# Fitting a nanobody to a VapC9 surface

How can one binder suit a surface that is both oily and charged? On the VapC9 PIN-like domain-containing protein, a largely helical site places nonpolar side chains next to acidic and basic ones. Covering the nonpolar groups is generally favorable, but covering a charge strips away its water, a cost that a polar partner must repay.

Target sequence: MTSPTQVALDTSALMMPVELDVRLFDELDRVLDGYELMAPQAVIEELRRLSEKGGCEGTAANVGHDLATERCLVVDTDASYADDALVELAREGVVDYVVTNDRPLGDRVLEARVPVIALRGRNKLAITQP

Starting nanobody (VHH): QVQLQESGGGLVQAGGSLRLSCAASGQTESISYSGWFRQAPGKEREFVALISMSTGNTYYADSVQGRFTISRDNAETTVYLQMNSLKPEDTAVYYCAAIVFGEVSPSHLYIYWGQGTQVTVSS

Predicted complex (target, then binder):
């Protein structure tokens, strides 16, 4: 039995369902066959800080934090900033995909030879190969 | 699976009040958050208010903070939005939403939507 596909989520991906009304997991199911979710501790901490803000951003971060802490494998990294932590996981070969809508982060992940899953258009995800 | 039915929309004068209700049926014990979004003509759907079903914590868009109150009944199957001090800018279709975390690996987050109820605030 092969190990499941490992998918790391950045902060923006975890907030996407509430902020953008994106069916993140229906879309992941559409583009991938079986996967497990991963989030760096640095992403969890960023979500926690954002969840203390008001408005839609704070609310989306709170829901994203609950999703990450309850449903993702939370992993430690040497890097303390969320973007750097995701790039670290990509460089170490720990993850098979990174989900992010941040173009600069996506470019760094592709440079590490890991595909990026991002929003294309209003509500669909697409894979970009390195 | 969850079904949502909104009620309580209508026409109201600026400064007035309305109370929206959202009745949930189906697998309601799986709902993690309940709340409201709205969509004005020609605009994207926007967040209004959310309540955590596990903690009771409430969250509001900045534009409605202090004027709108989200709450739930004792059975936790109906969620209310009390809208006070209404402004013409609050005119929209209001949608009830339920956020459910799936239990199957990998974890899923699903948002179920009601069909919407019109709120019109005249000046």
């Amino acid at each position: 039995m092969t190990s499941p596909t490992q998918v790391a989520l950045d902060t923006s991906a975890l907030m996407m369902p509430v902020e953008l009304d994106v069916r993140l997991f229906d879309e992941l199911d559409r583009v991938l066959d079986g996967y497990e979710l991963m989030a760096p501790q640095a992403v969890i901490e960023e979500l926690r800080r954002l969840s203390e803000k008001g408005g839609c951003e704070g609310t989306a971060a709170n829901v994203g934090h609950d999703l990450a802490t309850e449903r993702c494998l939370v992993v430690d990294t040497d890097a303390s900033y969320a973007d750097d932590a995701l790039v670290e996981l990509a460089r170490e070969g720990v993850v098979d995909y990174v989900v992010t809508n941040d173009r600069p982060l996506g470019d760094r992940v592709l440079e590490a030879r890991v595909p990026v899953i991002a929003l294309r258009g209003r509500n669909k995800l697409a894979i970009t190969q390195p | 699976q969850v079904q949502l039915q909104e009620s309580g929309g209508g026409l109201v004068q600026a400064g007035g009040s309305l109370r929206l209700s959202c009745a949930a049926s189906g697998q309601t014990e799986s709902i993690s958050y309940s709340g409201w979004f709205r969509q004005a003509p020609g605009k994207e759907r926007e967040f209004v208010a959310l309540i955590s079903m596990s903690t009771g914590n409430t969250y509001y868009a900045d534009s409605v903070q202090g004027r709108f109150t989200i709450s739930r009944d004792n059975a936790e199957t109906t969620v209310y939005l009390q809208m006070n001090s209404l402004k013409p800018e609050d005119t929209a279709v209001y949608y009830c939403a339920a956020i459910v975390f799936g239990e199957v690996s990998p974890s899923h987050l699903y948002i179920y939507w009601g069909q919407g109820t019109q709120v019109t605030v005249s000046s």

Every structure and binding change here is a computer's prediction, and none is measured. Residues are numbered sequentially along each chain, not by an antibody scheme. Each mutant is built on and compared with the template, meaning the best design so far. Mutations are always in the binder, whose three binding loops are called CDRs.

## 1. L50->I and I111->K

L50 in CDR2 rests on target T59, and I111 in CDR3 on target P17. Does predicted binding go up, go down or stay flat with L50->I and I111->K?

Down, so the starting design remains the template. The mutant has no reliable pose, which leaves its contacts unknown. Placing a charge against nonpolar proline may be costly, but the two mutations cannot be separated.

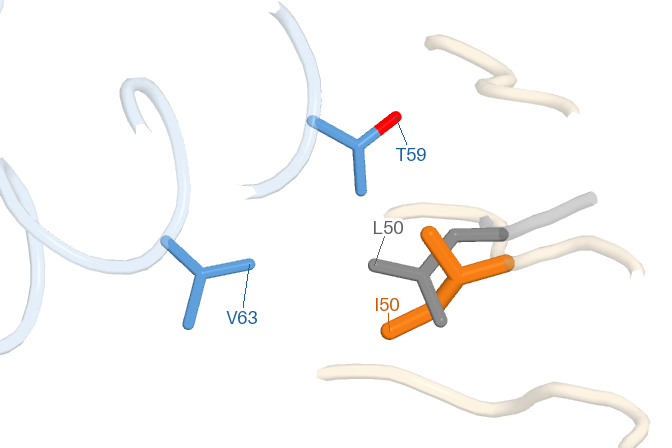
L50->I beside target T59 and V63, with the old side chain gray, the new one orange and target residues blue. These views use one predicted model apiece and draw its polar contacts as dashes; the text counts only contacts that most of the models share.

## 2. L50->V and P106->W

L50 touches target T59, while P106 in CDR3 lies against target Y35. With L50->V and P106->W, is the mutant expected to bind more tightly or more loosely than the template?

More loosely, and it is set aside. Its placement is uncertain. Valine may offer too little reach, or trading rigid proline for bulky tryptophan may reshape the loop.

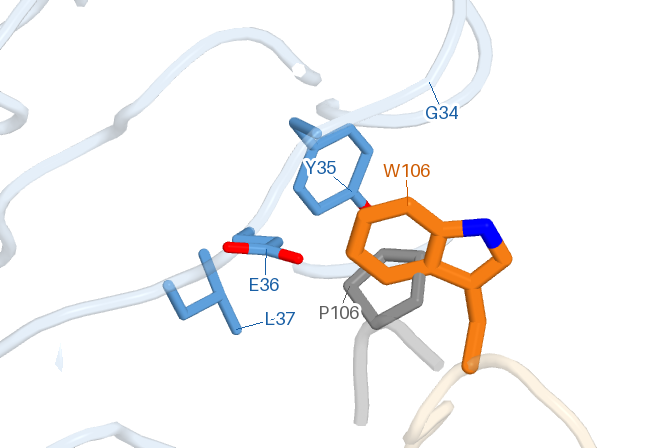
P106->W near target Y35, E36 and L37.

## 3. F101->R

F101 in CDR3 packs against target V63, D66, L67, E70 and R71, and its backbone hydrogen-bonds to R71. Is predicted binding impaired by F101->R?

Yes, it is impaired, and the template stands. No dependable pose emerges. Although arginine could pair with the nearby acids, it probably replaces the ring poorly over target V63 and L67.

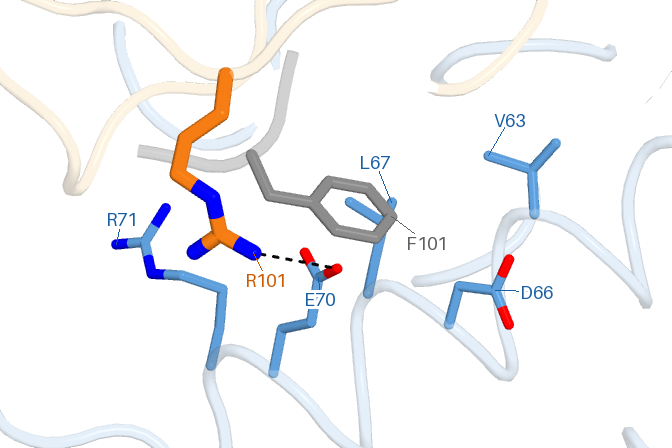
F101->R among target V63, D66, L67, E70 and R71.

## 4. G102->A and L109->F

In CDR3, the G102 backbone hydrogen-bonds to target R71, and L109 sits on target P17, F25 and L67. Would G102->A with L109->F make a stronger or a weaker candidate?

Weaker, the prediction suggests, so neither is kept. Without a trustworthy pose, crowding by the larger side chains is only a guess.

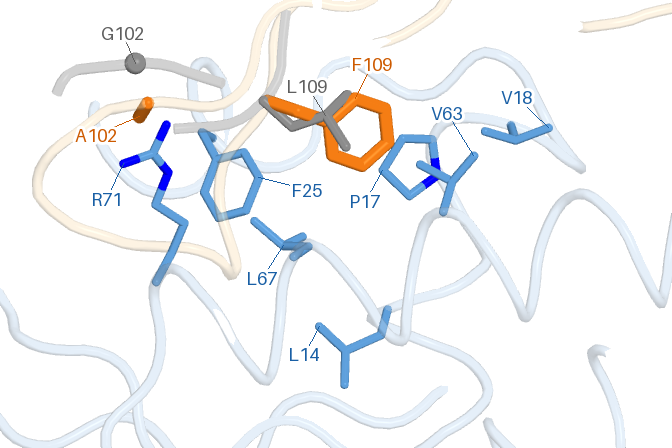
L109->F and G102->A laid onto the template's pose, near target P17, F25, L67 and R71.

## 5. L50->F, G102->Y and Y110->R

L50 meets target T59, the G102 backbone bonds to target R71, and Y110 in CDR3 grazes target D26. Do L50->F, G102->Y and Y110->R hurt modelled binding?

Yes, they hurt it, and all are dropped. The mutant cannot be placed with confidence, so no contacts show whether the new rings or the new charge are responsible.

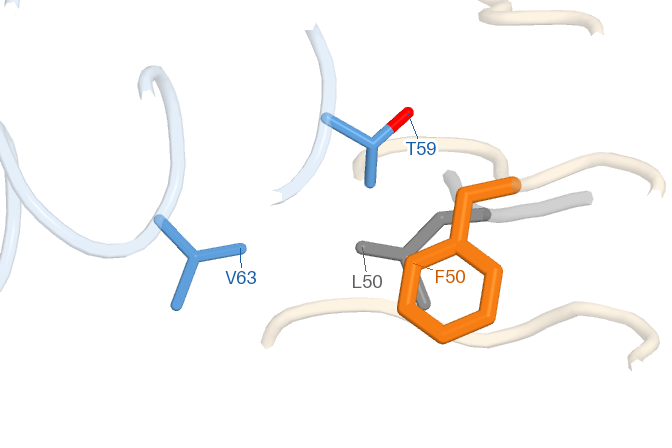
L50->F beside target T59 and V63.

## 6. Y59->T, S107->N and Y110->Q

Binder Y59 in CDR2 covers target T59 and N62, hydrogen-bonding to the latter. In CDR3, S107 touches target R71 and Y110 brushes target D26. Up, down or flat: where do Y59->T, S107->N and Y110->Q send computed binding?

Down, leaving the template unchanged. The pose is unresolved, though removing two aromatic rings plausibly costs packing surface.

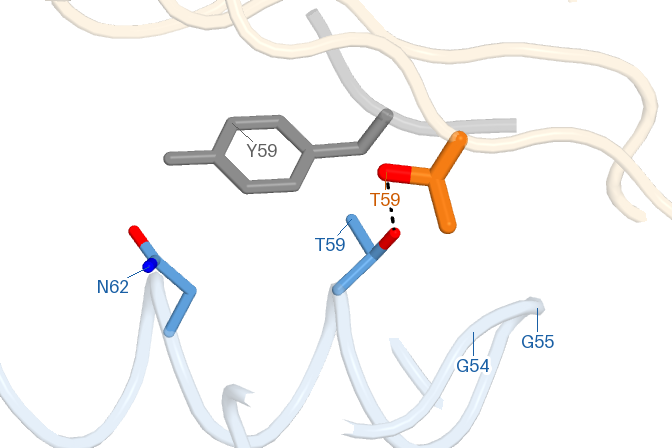
Binder Y59->T near target G54, G55, T59 and N62.

## 7. F101->I, H108->N and L109->E

F101 lies along the target helix from V63 to R71. H108 packs against target F25 and D29 and hydrogen-bonds to D29 and Y35, while L109 covers target P17, F25 and L67. Do F101->I, H108->N and L109->E give tighter or looser predicted binding?

Tighter, and this mutant becomes the template. I101 retains target D66, L67 and E70 and the backbone bond to R71. N108 retains target F25 and the bond to D29. E109 forms a salt bridge with target R23, although it sits near the like charge of D26. Binder G102 loses its backbone bond, and Y110 settles onto target P17 and F25.

Y110 may be taking over the nonpolar role of L109, but no single mutation can claim the gain.

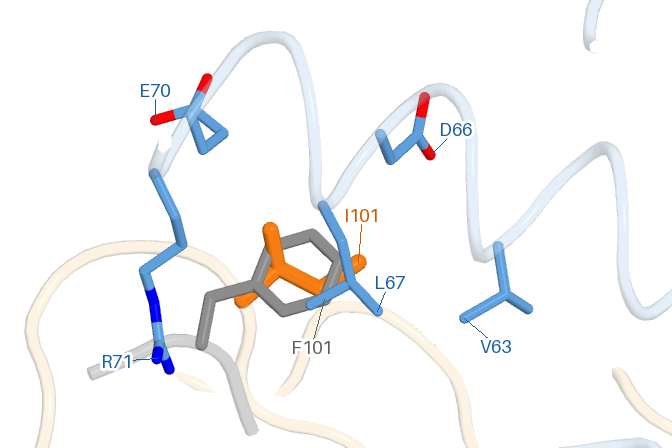
F101->I among target V63, D66, L67, E70 and R71.

## 8. S52->K and V100->F

S52 in CDR2 has no consistent target contact, and V100 in CDR3 only skims target R71. Is computed binding impaired by S52->K and V100->F?

Not at all; it is greatly enhanced, and both enter the template. K52 makes a salt bridge with target D66, and the F100 backbone hydrogen-bonds to target R71. Binder Y60, I99 and I111 lose contacts with target G55, V63 and P17, respectively.

Lysine probably helps by reaching an acid that serine cannot. Any benefit from phenylalanine may come through loop shape, since its ring shows no packing on the target.

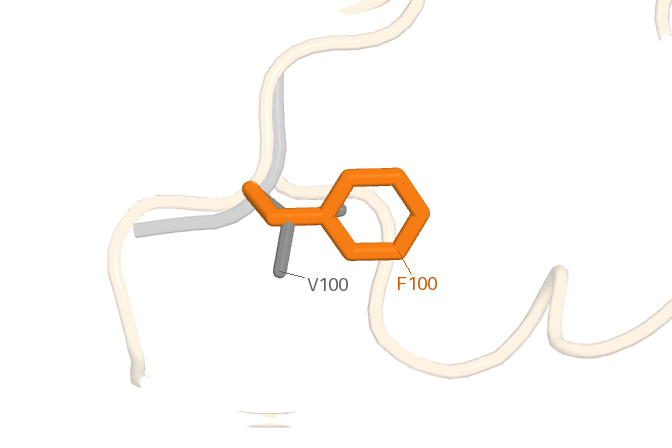
V100->F, with no target residue close enough to draw.

## 9. G102->R and N108->R

G102 hardly reaches target R71. N108 lies against target F25 and D29, hydrogen-bonding to D29 and, through its backbone, to R71. Would G102->R with N108->R be a stronger or a weaker candidate?

Stronger, by prediction, and both carry forward. R102 packs against target E70 and forms a salt bridge with it. R108 pairs with target D29, packs against and hydrogen-bonds to Y35, and keeps the backbone bond. Binder F37 also gains contact with target V18. Matching two acids with long, positive side chains likely explains the joint gain.

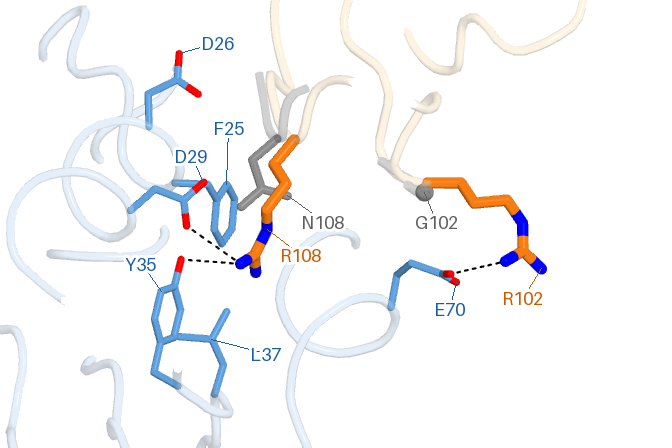
N108->R and G102->R with target F25, D29, Y35 and E70.

## 10. Y33->H and I99->S

In the current template, Y33 in CDR1 and I99 in CDR3 both touch target V63, and Y33 hydrogen-bonds to target D66. Do Y33->H and I99->S hurt predicted binding?

Yes, severely, so the template stays. No reliable pose is found, but the smaller, more polar pair may leave target V63 poorly covered.

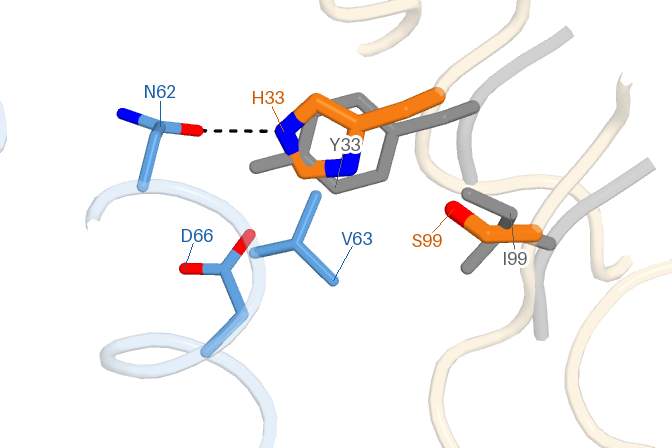
Y33->H and I99->S near target N62, V63 and D66.

## 11. L50->N and E109->D

L50 rests on target T59, and E109 lies against target R23, close to acidic D26. Is modelled binding up, down or flat after L50->N and E109->D?

Far down, and the mutant is discarded. Its pose is too uncertain to read. Asparagine may disrupt nonpolar packing, while aspartate holds the same charge on a shorter, perhaps less adaptable arm.

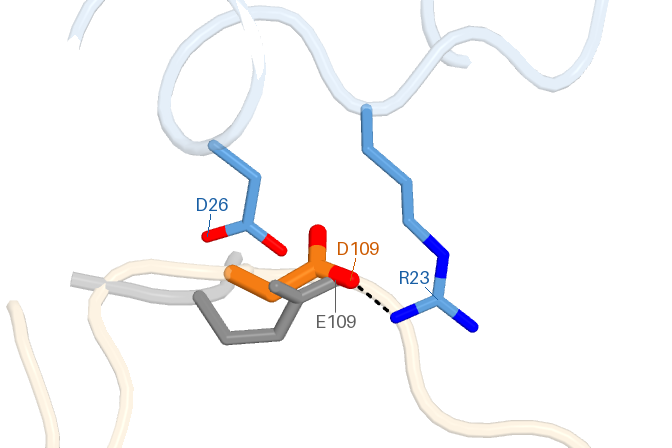
E109->D near target R23 and D26.

## 12. Y110->L

Y110 now packs against target P17, R23 and F25 and hydrogen-bonds to the backbone of target V22. Is the Y110->L mutant expected to bind more tightly or more loosely?

More tightly, making it the new template. L110 contacts target P17, F25 and L67, and binder I111 regains target P17. This mutation stands alone, so the credit is clear. Leucine apparently fits the nonpolar patch well enough to outweigh a lost hydrogen bond.

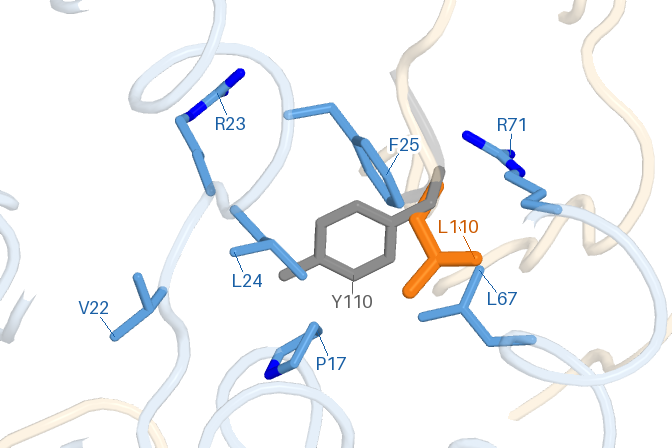
Y110->L among target P17, V22, R23, F25 and L67.

## 13. Y33->L, L50->M and Y59->N

Y33 covers target V63 and bonds to D66, L50 now only brushes target T59 and V63, and binder Y59 lies on target T59 and N62. Is predicted binding impaired by Y33->L, L50->M and Y59->N?

Yes, and none is kept. L33 holds target V63 but loses the D66 bond, and M50 reaches target T59. Binder N59 packs against target G54 and G55 and hydrogen-bonds to T59 and the backbones of K53 and G55. Elsewhere, binder F47, K52 and Y60 gain contacts, while E44, R108 and I111 lose some packing.

The new hydrogen bonds may merely replace bonds to water, without repaying the loss of two tyrosines.

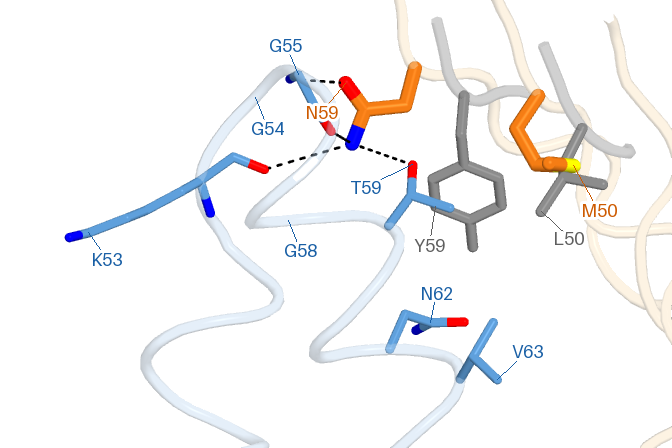
Y59->N and L50->M near target K53, G55, T59 and N62.

## 14. R102->K

R102 packs against target E70 and forms a salt bridge with it. Would R102->K make a stronger or a weaker candidate?

Neither; it is predicted to be about equivalent, so R102 stays. K102 keeps the packing without the salt bridge, suggesting that this particular bridge is dispensable.

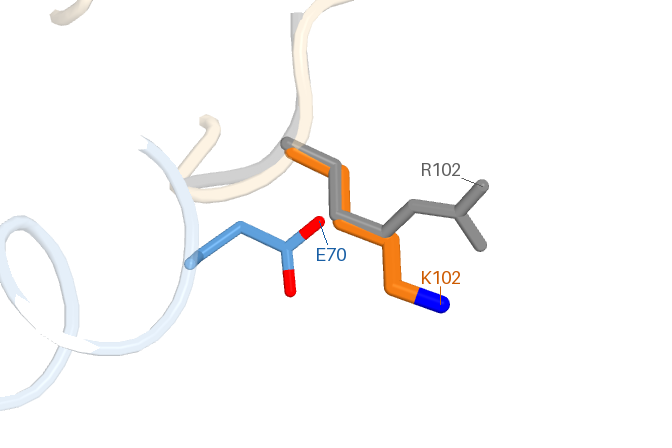
R102->K beside target E70.

## 15. L50->F and R102->G

L50 lightly touches target T59 and V63, while R102 pairs with target E70. Do L50->F and R102->G hurt computed binding?

Yes, badly, and the template is retained. F50 packs against target V18 and T59, but G102 gives up target E70 and only grazes R71. Binder R108 also loses its bridge to target D29 and its packing on Y35. Glycine may loosen CDR3, or the new ring may shift the binder.

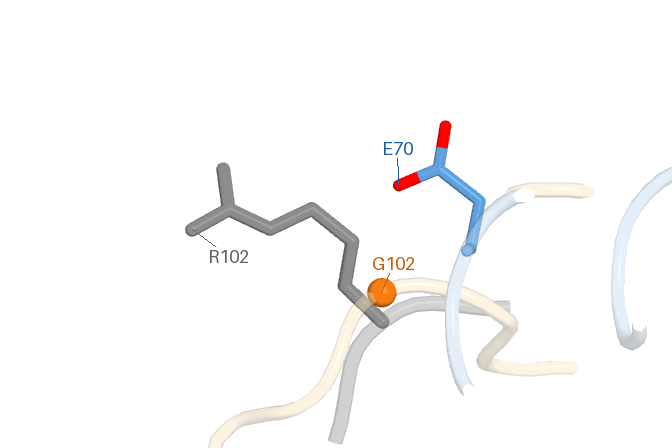
R102->G beside target E70.

## 16. R102->H and L110->I

R102 engages target E70, and L110 covers target P17, F25 and L67. Do R102->H and L110->I move predicted binding up or down, or leave it flat?

It is roughly flat, so the template stands. H102 packs against and hydrogen-bonds to target E70, and I110 covers the same patch as leucine. Binder L50 gains packing on target T59, and binder Y59 a bond to target N62. Both replacements seem able to do their predecessors' jobs.

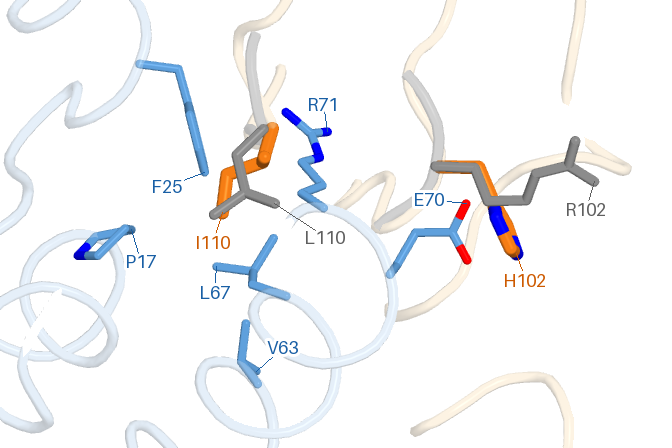
L110->I and R102->H with target P17, F25, L67 and E70.

## 17. Y33->K and L110->R

Y33 contacts target V63 and D66, and L110 sits on target P17, F25 and L67. Is modelled binding tighter or looser with Y33->K and L110->R?

Much looser, and both are dropped. No convincing pose emerges. Each mutation puts a charge where the template covers nonpolar surface, which is a likely penalty.

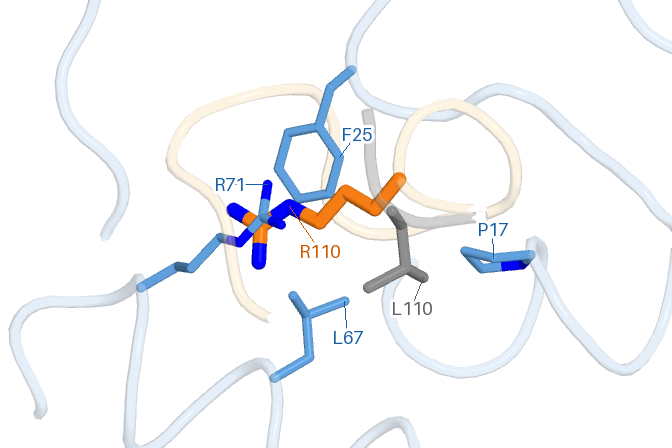
L110->R laid onto the template's pose, near target P17, F25, L67 and R71.

## 18. Y59->I and R108->G

Binder Y59 rests on target T59 and N62, while R108 links target D29, Y35 and R71. Is predicted binding impaired by Y59->I and R108->G?

Yes, greatly, so the template stays. Binder I59 keeps only target N62, and G108 scarcely reaches target F25 and D26. Binder F47 and L50 gain packing, but R45 loses its packing on target D21, and F100 and E103 lose contacts with target R71. Removing the arginine plausibly unmoors CDR3, though Y59->I may share the blame.

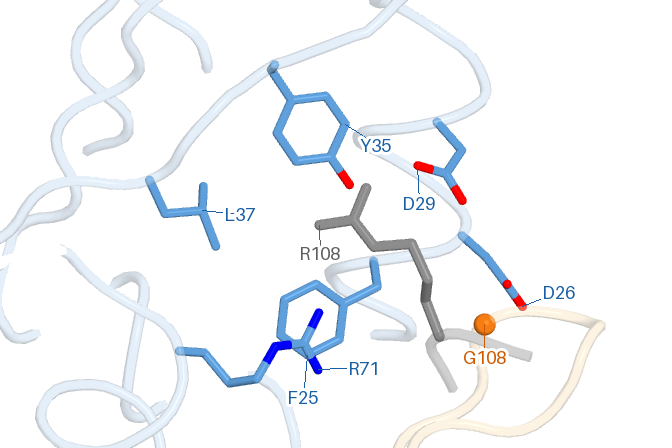
R108->G near target F25, D26, D29, Y35 and R71.

## What this target wants from a binder

The best design is mutant 12, predicted to bind far better than the start, with a confidently modelled interface. It carries S52->K, V100->F, F101->I, G102->R, H108->R, L109->E and Y110->L.

Final sequence: QVQLQESGGGLVQAGGSLRLSCAASGQTESISYSGWFRQAPGKEREFVALIKMSTGNTYYADSVQGRFTISRDNAETTVYLQMNSLKPEDTAVYYCAAIFIREVSPSRELIYWGQGTQVTVSS

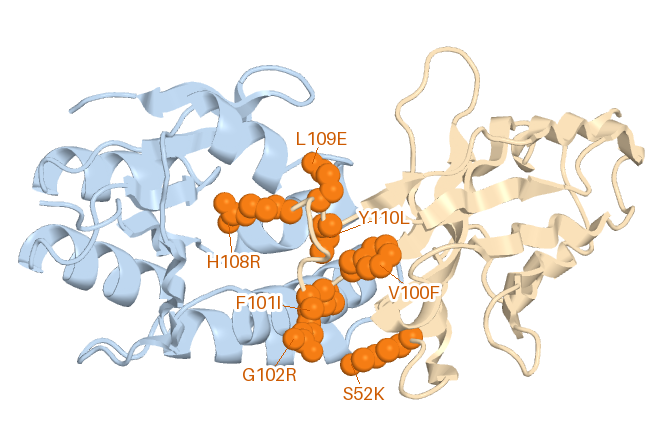
The final complex, with the target pale blue, the binder pale orange and side chains that differ from the start as orange spheres.

The predictions favor nonpolar side chains over the target's nonpolar surface: leucine or isoleucine at binder position 110 for target P17, F25 and L67, with binder I101 on target L67 and binder I99 on target V63.

Around these, they favor partners for the target's charges. Binder K52 pairs with target D66 and binder R108 with target D29, though neither is tested alone. At position 102, arginine, lysine or histidine can reach target E70. The binder's framework residues E44 and R45 pair with target R122 and D21, and its backbone at 100, 101 and 108 holds target R71. Binder E109 is a doubtful asset, ending beside target D26 without its earlier salt bridge.

The predictions also favor keeping binder Y33, L50 and Y59: every mutant that alters them fares worse, although always with several mutations at once. They disfavor arginine at 101 and, on the evidence of combined mutations, positive charges over the nonpolar patch or glycine in place of the arginines at 102 and 108.